Designing a nanobody against a Streptomyces UBP-type domain

The target is a UBP-type domain-containing protein from Streptomyces, possibly just one domain of it: MTLHADPHLALVRPVQPLTPEGCQECLLLGSPWVHLRLCLTCGHVGCCDSSPNKHARRHAAADAHPIVQSFQPGEEWRWCYVHEAFV

The starting nanobody, numbered sequentially along its chain, is: EVQLQASGGGFVQPGGSLRLSCAASGSTSNVFAIGWFRQAPGKEREFVSAIAIRYRDLSYYADSVKGRFTISRDNSKNTVYLQMNSLRAEDTATYYCAPRYGGRQGYRKTYWGQGTQVTVSS

All structures and effects on binding here are computed, not measured, and may be mistaken.

1. Q: What does I51F+Y55I, in CDR2, do to the starting design, our first baseline? A: It is predicted to be very harmful. The binder's Tyr55 lies against the target loop Thr19–Glu21 and hydrogen-bonds to Glu21, including its backbone, while Ile51 only grazes target Leu28. Isoleucine has neither ring nor hydroxyl, a plausible reason why the variant finds no reliable placement.

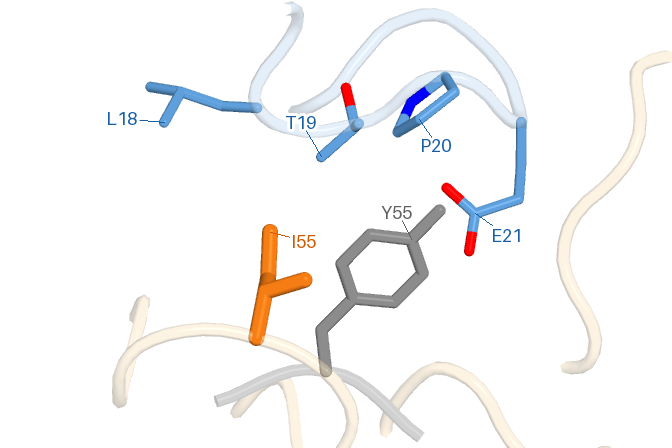
Y55I beside target Leu18 to Glu21, with the old side chain gray, the new one orange and target residues blue. The close-ups each come from a single predicted structure, whose polar contacts are dashed; the description keeps to bonds found in a majority of the models.

2. Q: How does F32N+R104P+Q105Y fare, spanning CDR1 and CDR3? A: By the model, it is far less likely to bind. Phe32 rests on the target helix at Leu27 and Leu28, whereas Arg104 and Gln105 have no lasting partners. The variant's position is uncertain, so contacts cannot tell us which substitution matters.

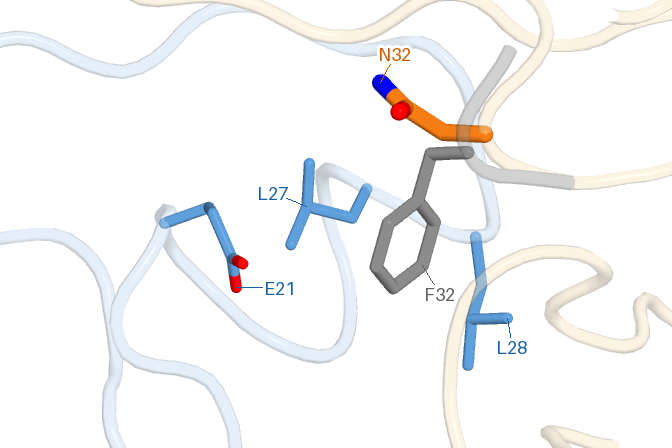
F32N near target Glu21, Leu27 and Leu28.

3. Q: And if we make Y55R+L58G+R100S? A: A much weaker binder is expected, with no dependable docking. Besides Tyr55, this replaces Leu58, which covers target Gln24 and Leu28, and Arg100, which lies along target Leu28, Leu29 and Gly30. Glycine and serine are probably too small to cover that surface.

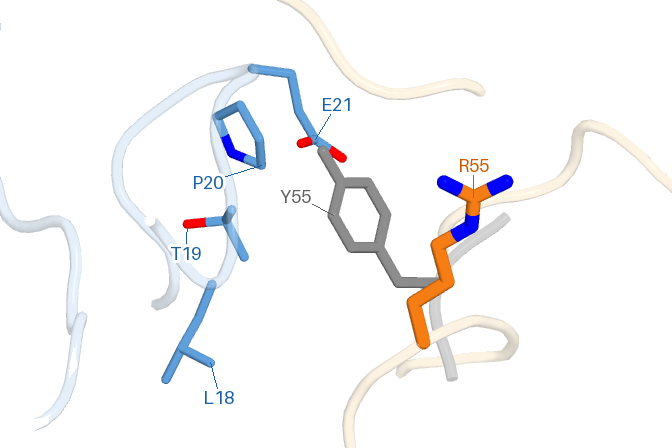
Y55R with target Leu18 to Glu21.

4. Q: What follows from R100P+G103L in CDR3? A: The pair is predicted to be severely harmful, leaving the binder without a clear position. Gly103 makes a backbone-to-backbone hydrogen bond with target Ser31. Leucine could crowd that close approach, and proline lacks the reach of Arg100.

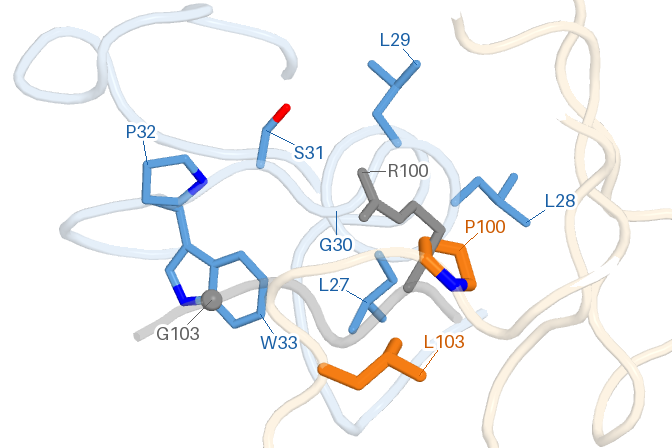
R100P+G103L with target Leu27 to Trp33.

5. Q: What about R100L+G102Q? A: Binding becomes far less likely, by the model, and no trustworthy complex forms. Leucine might seem a match for the target leucines beside Arg100, but it is shorter and its side chain cannot hydrogen-bond. Gly102 skims target Cys26, Leu27, Gly30, Ser31 and Trp33, so glutamine may also lack room.

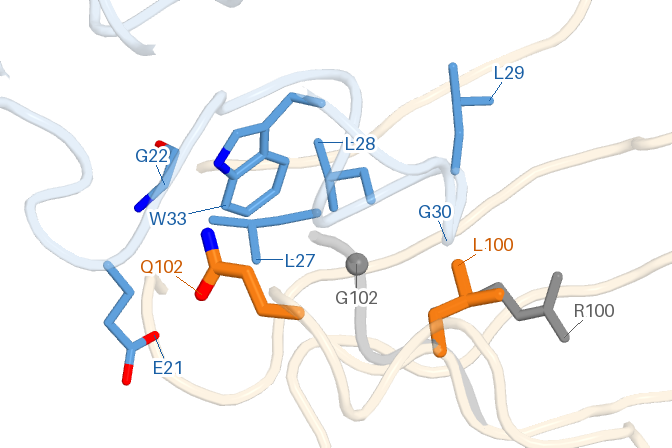
R100L+G102Q overlaid on the baseline's pose, near target Glu21, Leu27 to Gly30 and Trp33.

6. Q: Where does R54P+Y55F+R100V lead? A: To what is expected to be a far weaker binder, with no settled orientation. Phenylalanine keeps the ring of Tyr55 but drops its hydroxyl. Proline removes a positive charge that just reaches target Glu21, and valine shortens position 100. Any of these could contribute.

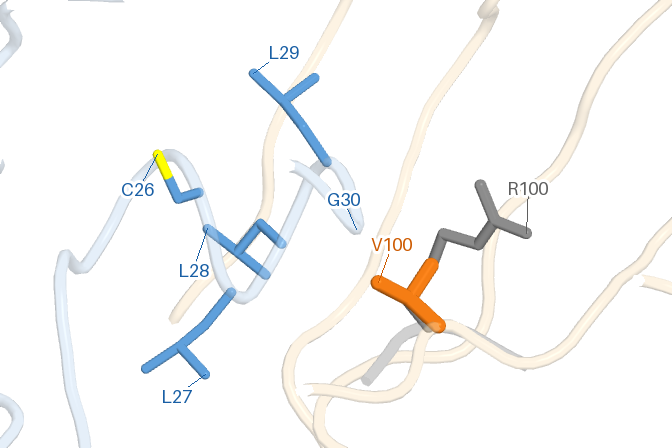
R100V overlaid on the baseline's pose, with target Cys26 to Gly30.

7. Q: How does Y55P+G103D compare with the baseline? A: It is predicted to be highly harmful, and the binder cannot be placed with confidence. Both residues being replaced make hydrogen bonds, Tyr55 to target Glu21 and Gly103 to target Ser31. The pair may therefore loosen both ends of the site at once.

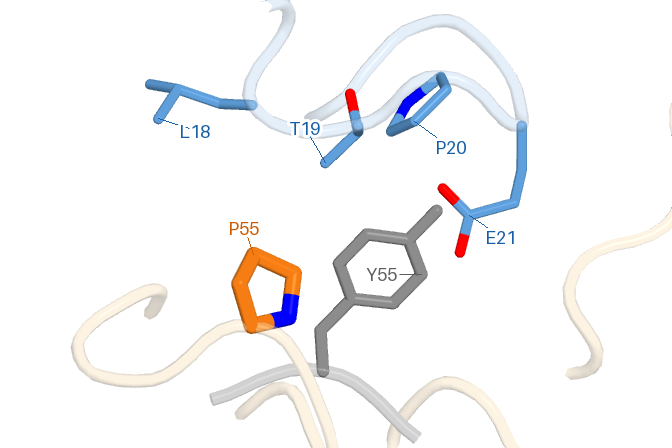
Y55P beside target Leu18 to Glu21.

8. Q: What do we get from A52T+R100E? A: A variant much less likely to bind, by the model, and again without a reliable placement. Ala52 sits just within reach of target Leu28, where threonine adds bulk. Glutamate reverses the charge of Arg100, and may be poorly suited to lying against leucines.

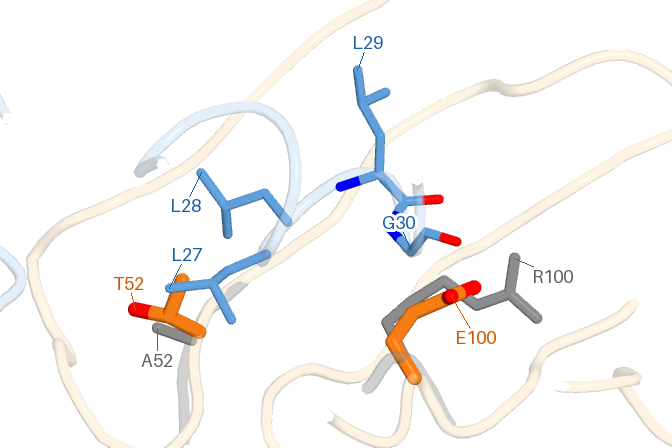
R100E+A52T overlaid on the baseline's pose, with target Leu27 to Gly30.

9. Q: What happens with Y101R+G102P? A: It is expected to be a weaker binder. Arg101 loses the light contact Tyr101 had with target Leu27 and Gly30, and Pro102 brushes only Leu27. Binder Tyr60 gains target Glu25, and Tyr107 hydrogen-bonds to the target Gly30 backbone. However, Arg100 leaves Leu28 and Leu29, and Tyr55 loses its bond to the Glu21 backbone. A reshaped CDR3 seems to cost more than it gains.

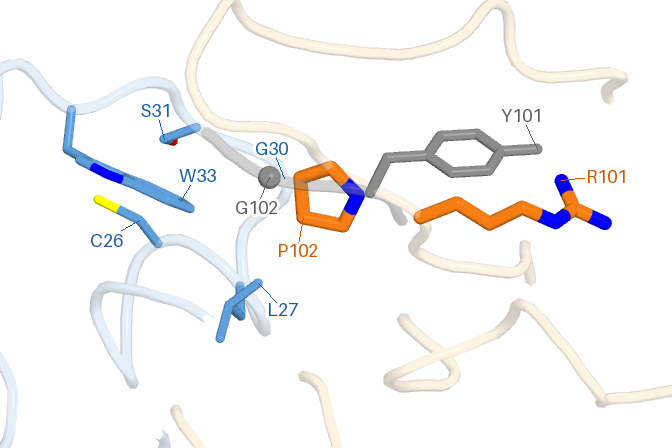
G102P+Y101R with target Cys26, Leu27, Gly30, Ser31 and Trp33.

10. Q: What is the effect of F32A+I51L+G102P? A: The prediction is that it is very harmful, with no convincing docking. Alanine removes the ring lying on target Leu27 and Leu28, Leu51 reshapes a marginal contact with Leu28, and proline stiffens CDR3. Both variants with Pro102 fall behind, though neither isolates it.

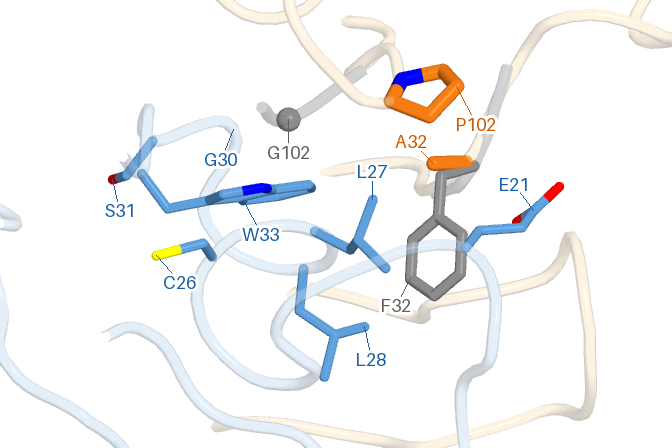
G102P+F32A overlaid on the baseline's pose, near target Glu21, Cys26 to Leu28, Gly30, Ser31 and Trp33.

11. Q: How about R54Y+Y107H? A: By the model, it is less likely to bind, and its position is uncertain. Tyr107 rests on target Pro32, a favorable pairing of rings that the smaller, more polar histidine may reproduce poorly. Tyr54 also gives up the positive charge near target Glu21.

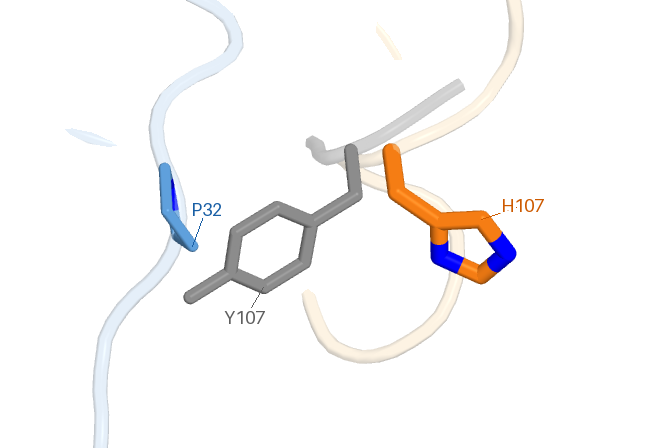
Y107H overlaid on the baseline's pose, beside target Pro32.

12. Q: What does I53L+G106A do? A: It is expected to be a stronger binder, and becomes the baseline. Gly106 only skims target Gly30 to Pro32, but alanine's methyl group settles against Ser31 and Pro32. Position 53 has no lasting contact before or after, so alanine is the likelier contributor. The gain comes despite Tyr55 losing target Pro20 and its bond to the Glu21 backbone.

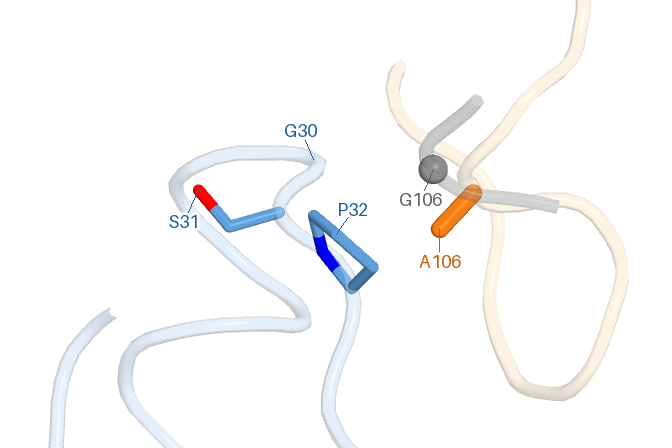
G106A with target Gly30, Ser31 and Pro32.

13. Q: On this baseline, how does R100L+G102S perform? A: It is predicted to be strongly harmful, yielding no dependable complex. Here Arg100 lies on target Leu29 and Gly30, and Gly102 grazes Leu27. Even with a small neighbor, leucine does not restore the fit, which suggests that position 100 needs more than hydrophobicity, or that position 102 needs glycine.

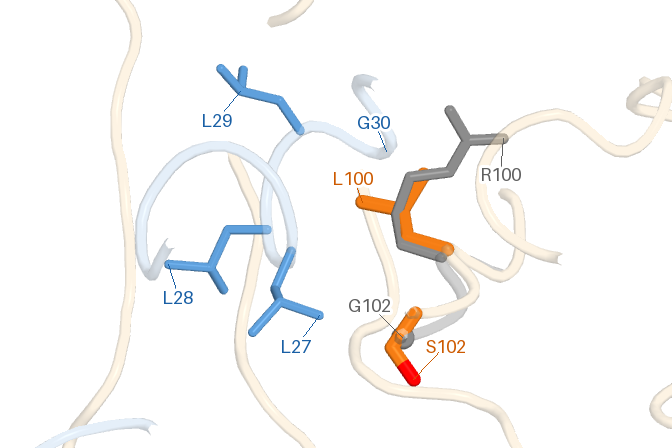
R100L+G102S overlaid on the baseline's pose, with target Leu27 to Gly30.

14. Q: What comes of A106G+Y107G? A: A weaker binder is expected. Ala106 and Tyr107 both cover target Pro32, whereas the two glycines only brush Gly30 and Ser31. Binder Tyr60 picks up target Glu25, apparently too little to make up for exposing the proline.

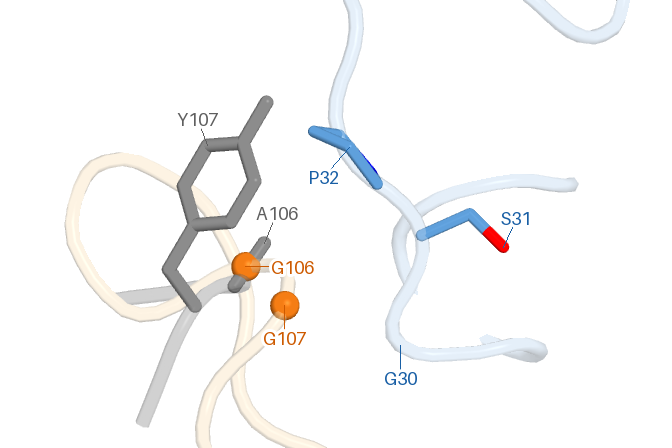
A106G+Y107G with target Gly30, Ser31 and Pro32.

15. Q: And Y55Q+Y107M? A: This variant is far less likely to bind, by the model. Met107 still covers target Pro32, but Gln55 merely grazes Leu18, Pro20 and Glu21, without tyrosine's packing or hydrogen bond. Binder Ala33 also loses target Leu28, while Phe32 gains Thr19. The contacts point mainly to position 55, where polarity alone seems insufficient.

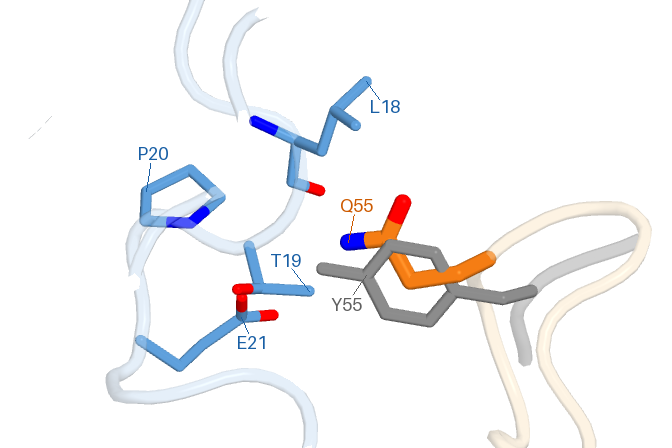
Y55Q beside target Leu18 to Glu21.

16. Q: What does N30D+R104P+T110I bring? A: It is predicted to be helpful, and is carried forward as the baseline. Arg104 has no steady partner, but Pro104 lies against target Trp33. Proline pairs well with aromatic rings and may also steady CDR3. Positions 30 and 110 make no lasting contact either way, though indirect effects remain possible. Variant 2 also contains R104P, so its value may depend on its companions.

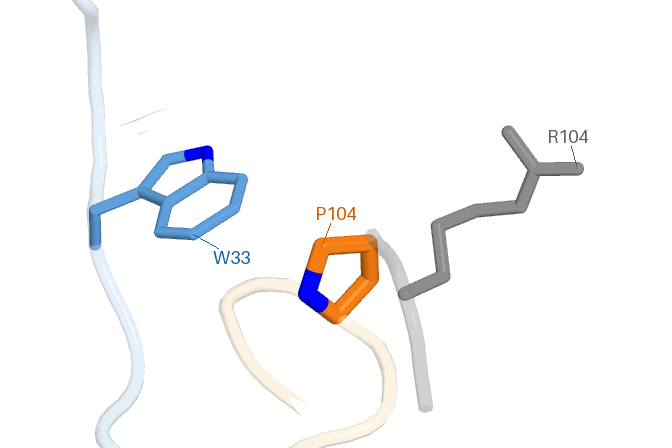
R104P beside target Trp33.

17. Q: How does F32V+L58Y turn out? A: We expect a much weaker binder, with no reliable placement. Both positions touch target Leu28, with Phe32 also on Leu27 and Leu58 on Gln24. Shrinking one while enlarging the other may spoil the fit around the helix.

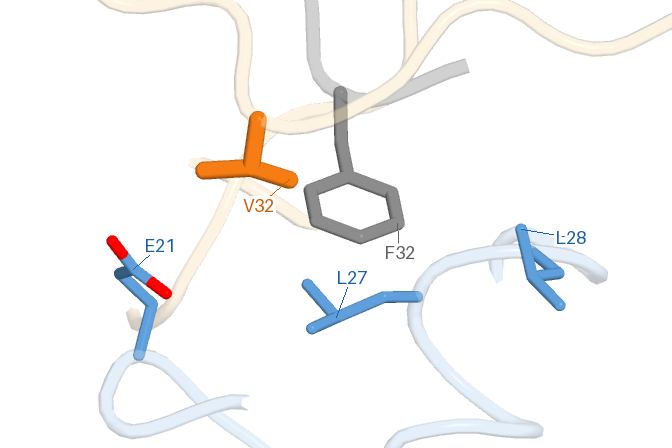
F32V near target Glu21, Leu27 and Leu28.

18. Q: What happens with F32N+D57G? A: By the model, it is more likely to bind, and it becomes the baseline. Asn32 keeps target Leu27 but releases Leu28, and position 57 has no steady contact either way. Binder Arg54 now forms a salt bridge with target Glu21, and Tyr55 regains Pro20 and its bond to the Glu21 backbone. Replacing Asp57 may free CDR2 or remove a competing negative charge, though neither substitution is isolated. The ring at position 32 appears dispensable here, so F32N need not explain variant 2.

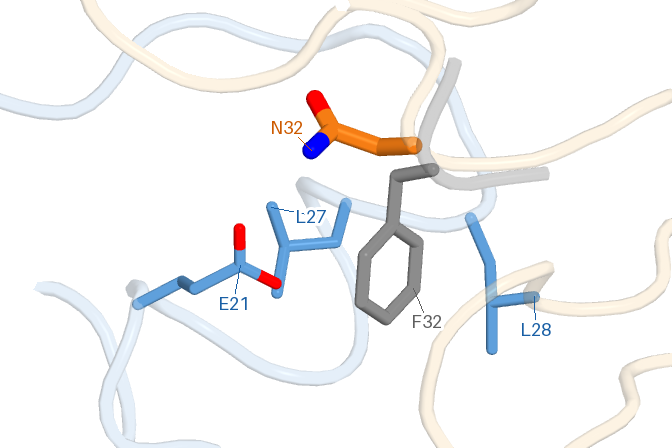
F32N with target Glu21, Leu27 and Leu28.

The best design overall is variant 18, carrying N30D+F32N+I53L+D57G+R104P+G106A+T110I. It is expected to be a far stronger binder than the start, and its interface is modelled with confidence: EVQLQASGGGFVQPGGSLRLSCAASGSTSDVNAIGWFRQAPGKEREFVSAIALRYRGLSYYADSVKGRFTISRDNSKNTVYLQMNSLRAEDTATYYCAPRYGGPQAYRKIYWGQGTQVTVSS

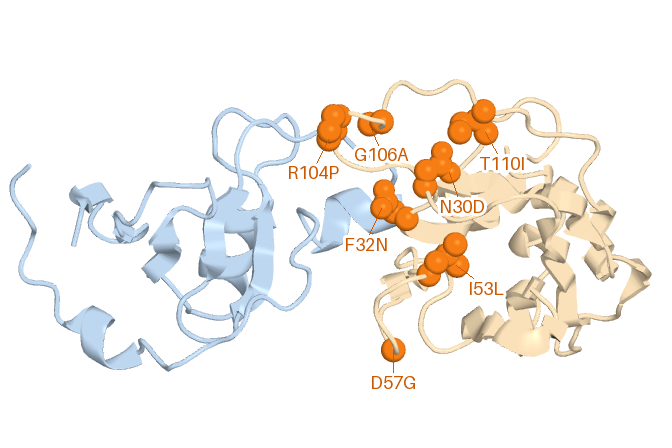
The final complex, with the target pale blue, the binder pale orange and side chains that differ from the start as orange spheres.

What does this target want? At its helix, the predictions favor a largely hydrophobic cover: binder Ala33, Ala50, Leu58 and Tyr60 on Leu28, and Phe47 and Tyr60 on Leu29, with Asn32 sufficient beside Leu27. They favor the long, polar-tipped Arg100, which finally lies on target Leu28 and hydrogen-bonds to the Leu29 backbone. At the target's Thr19–Glu21 loop, they favor Tyr55 for packing and hydrogen bonding, with a positive Arg54 facing Glu21. At its Ser31–Trp33 loop, they favor Gly103 for a close backbone bond and compact or ring-shaped side chains around it: Pro104 on Trp33, and Ala106 and Tyr107 on Pro32.

The predictions discourage replacing binder Tyr55, Arg100 or Leu58, adding side chains at Gly102 or Gly103, and leaving target Pro32 uncovered. Every variant combines substitutions, so these preferences are inferred from patterns and not established one position at a time.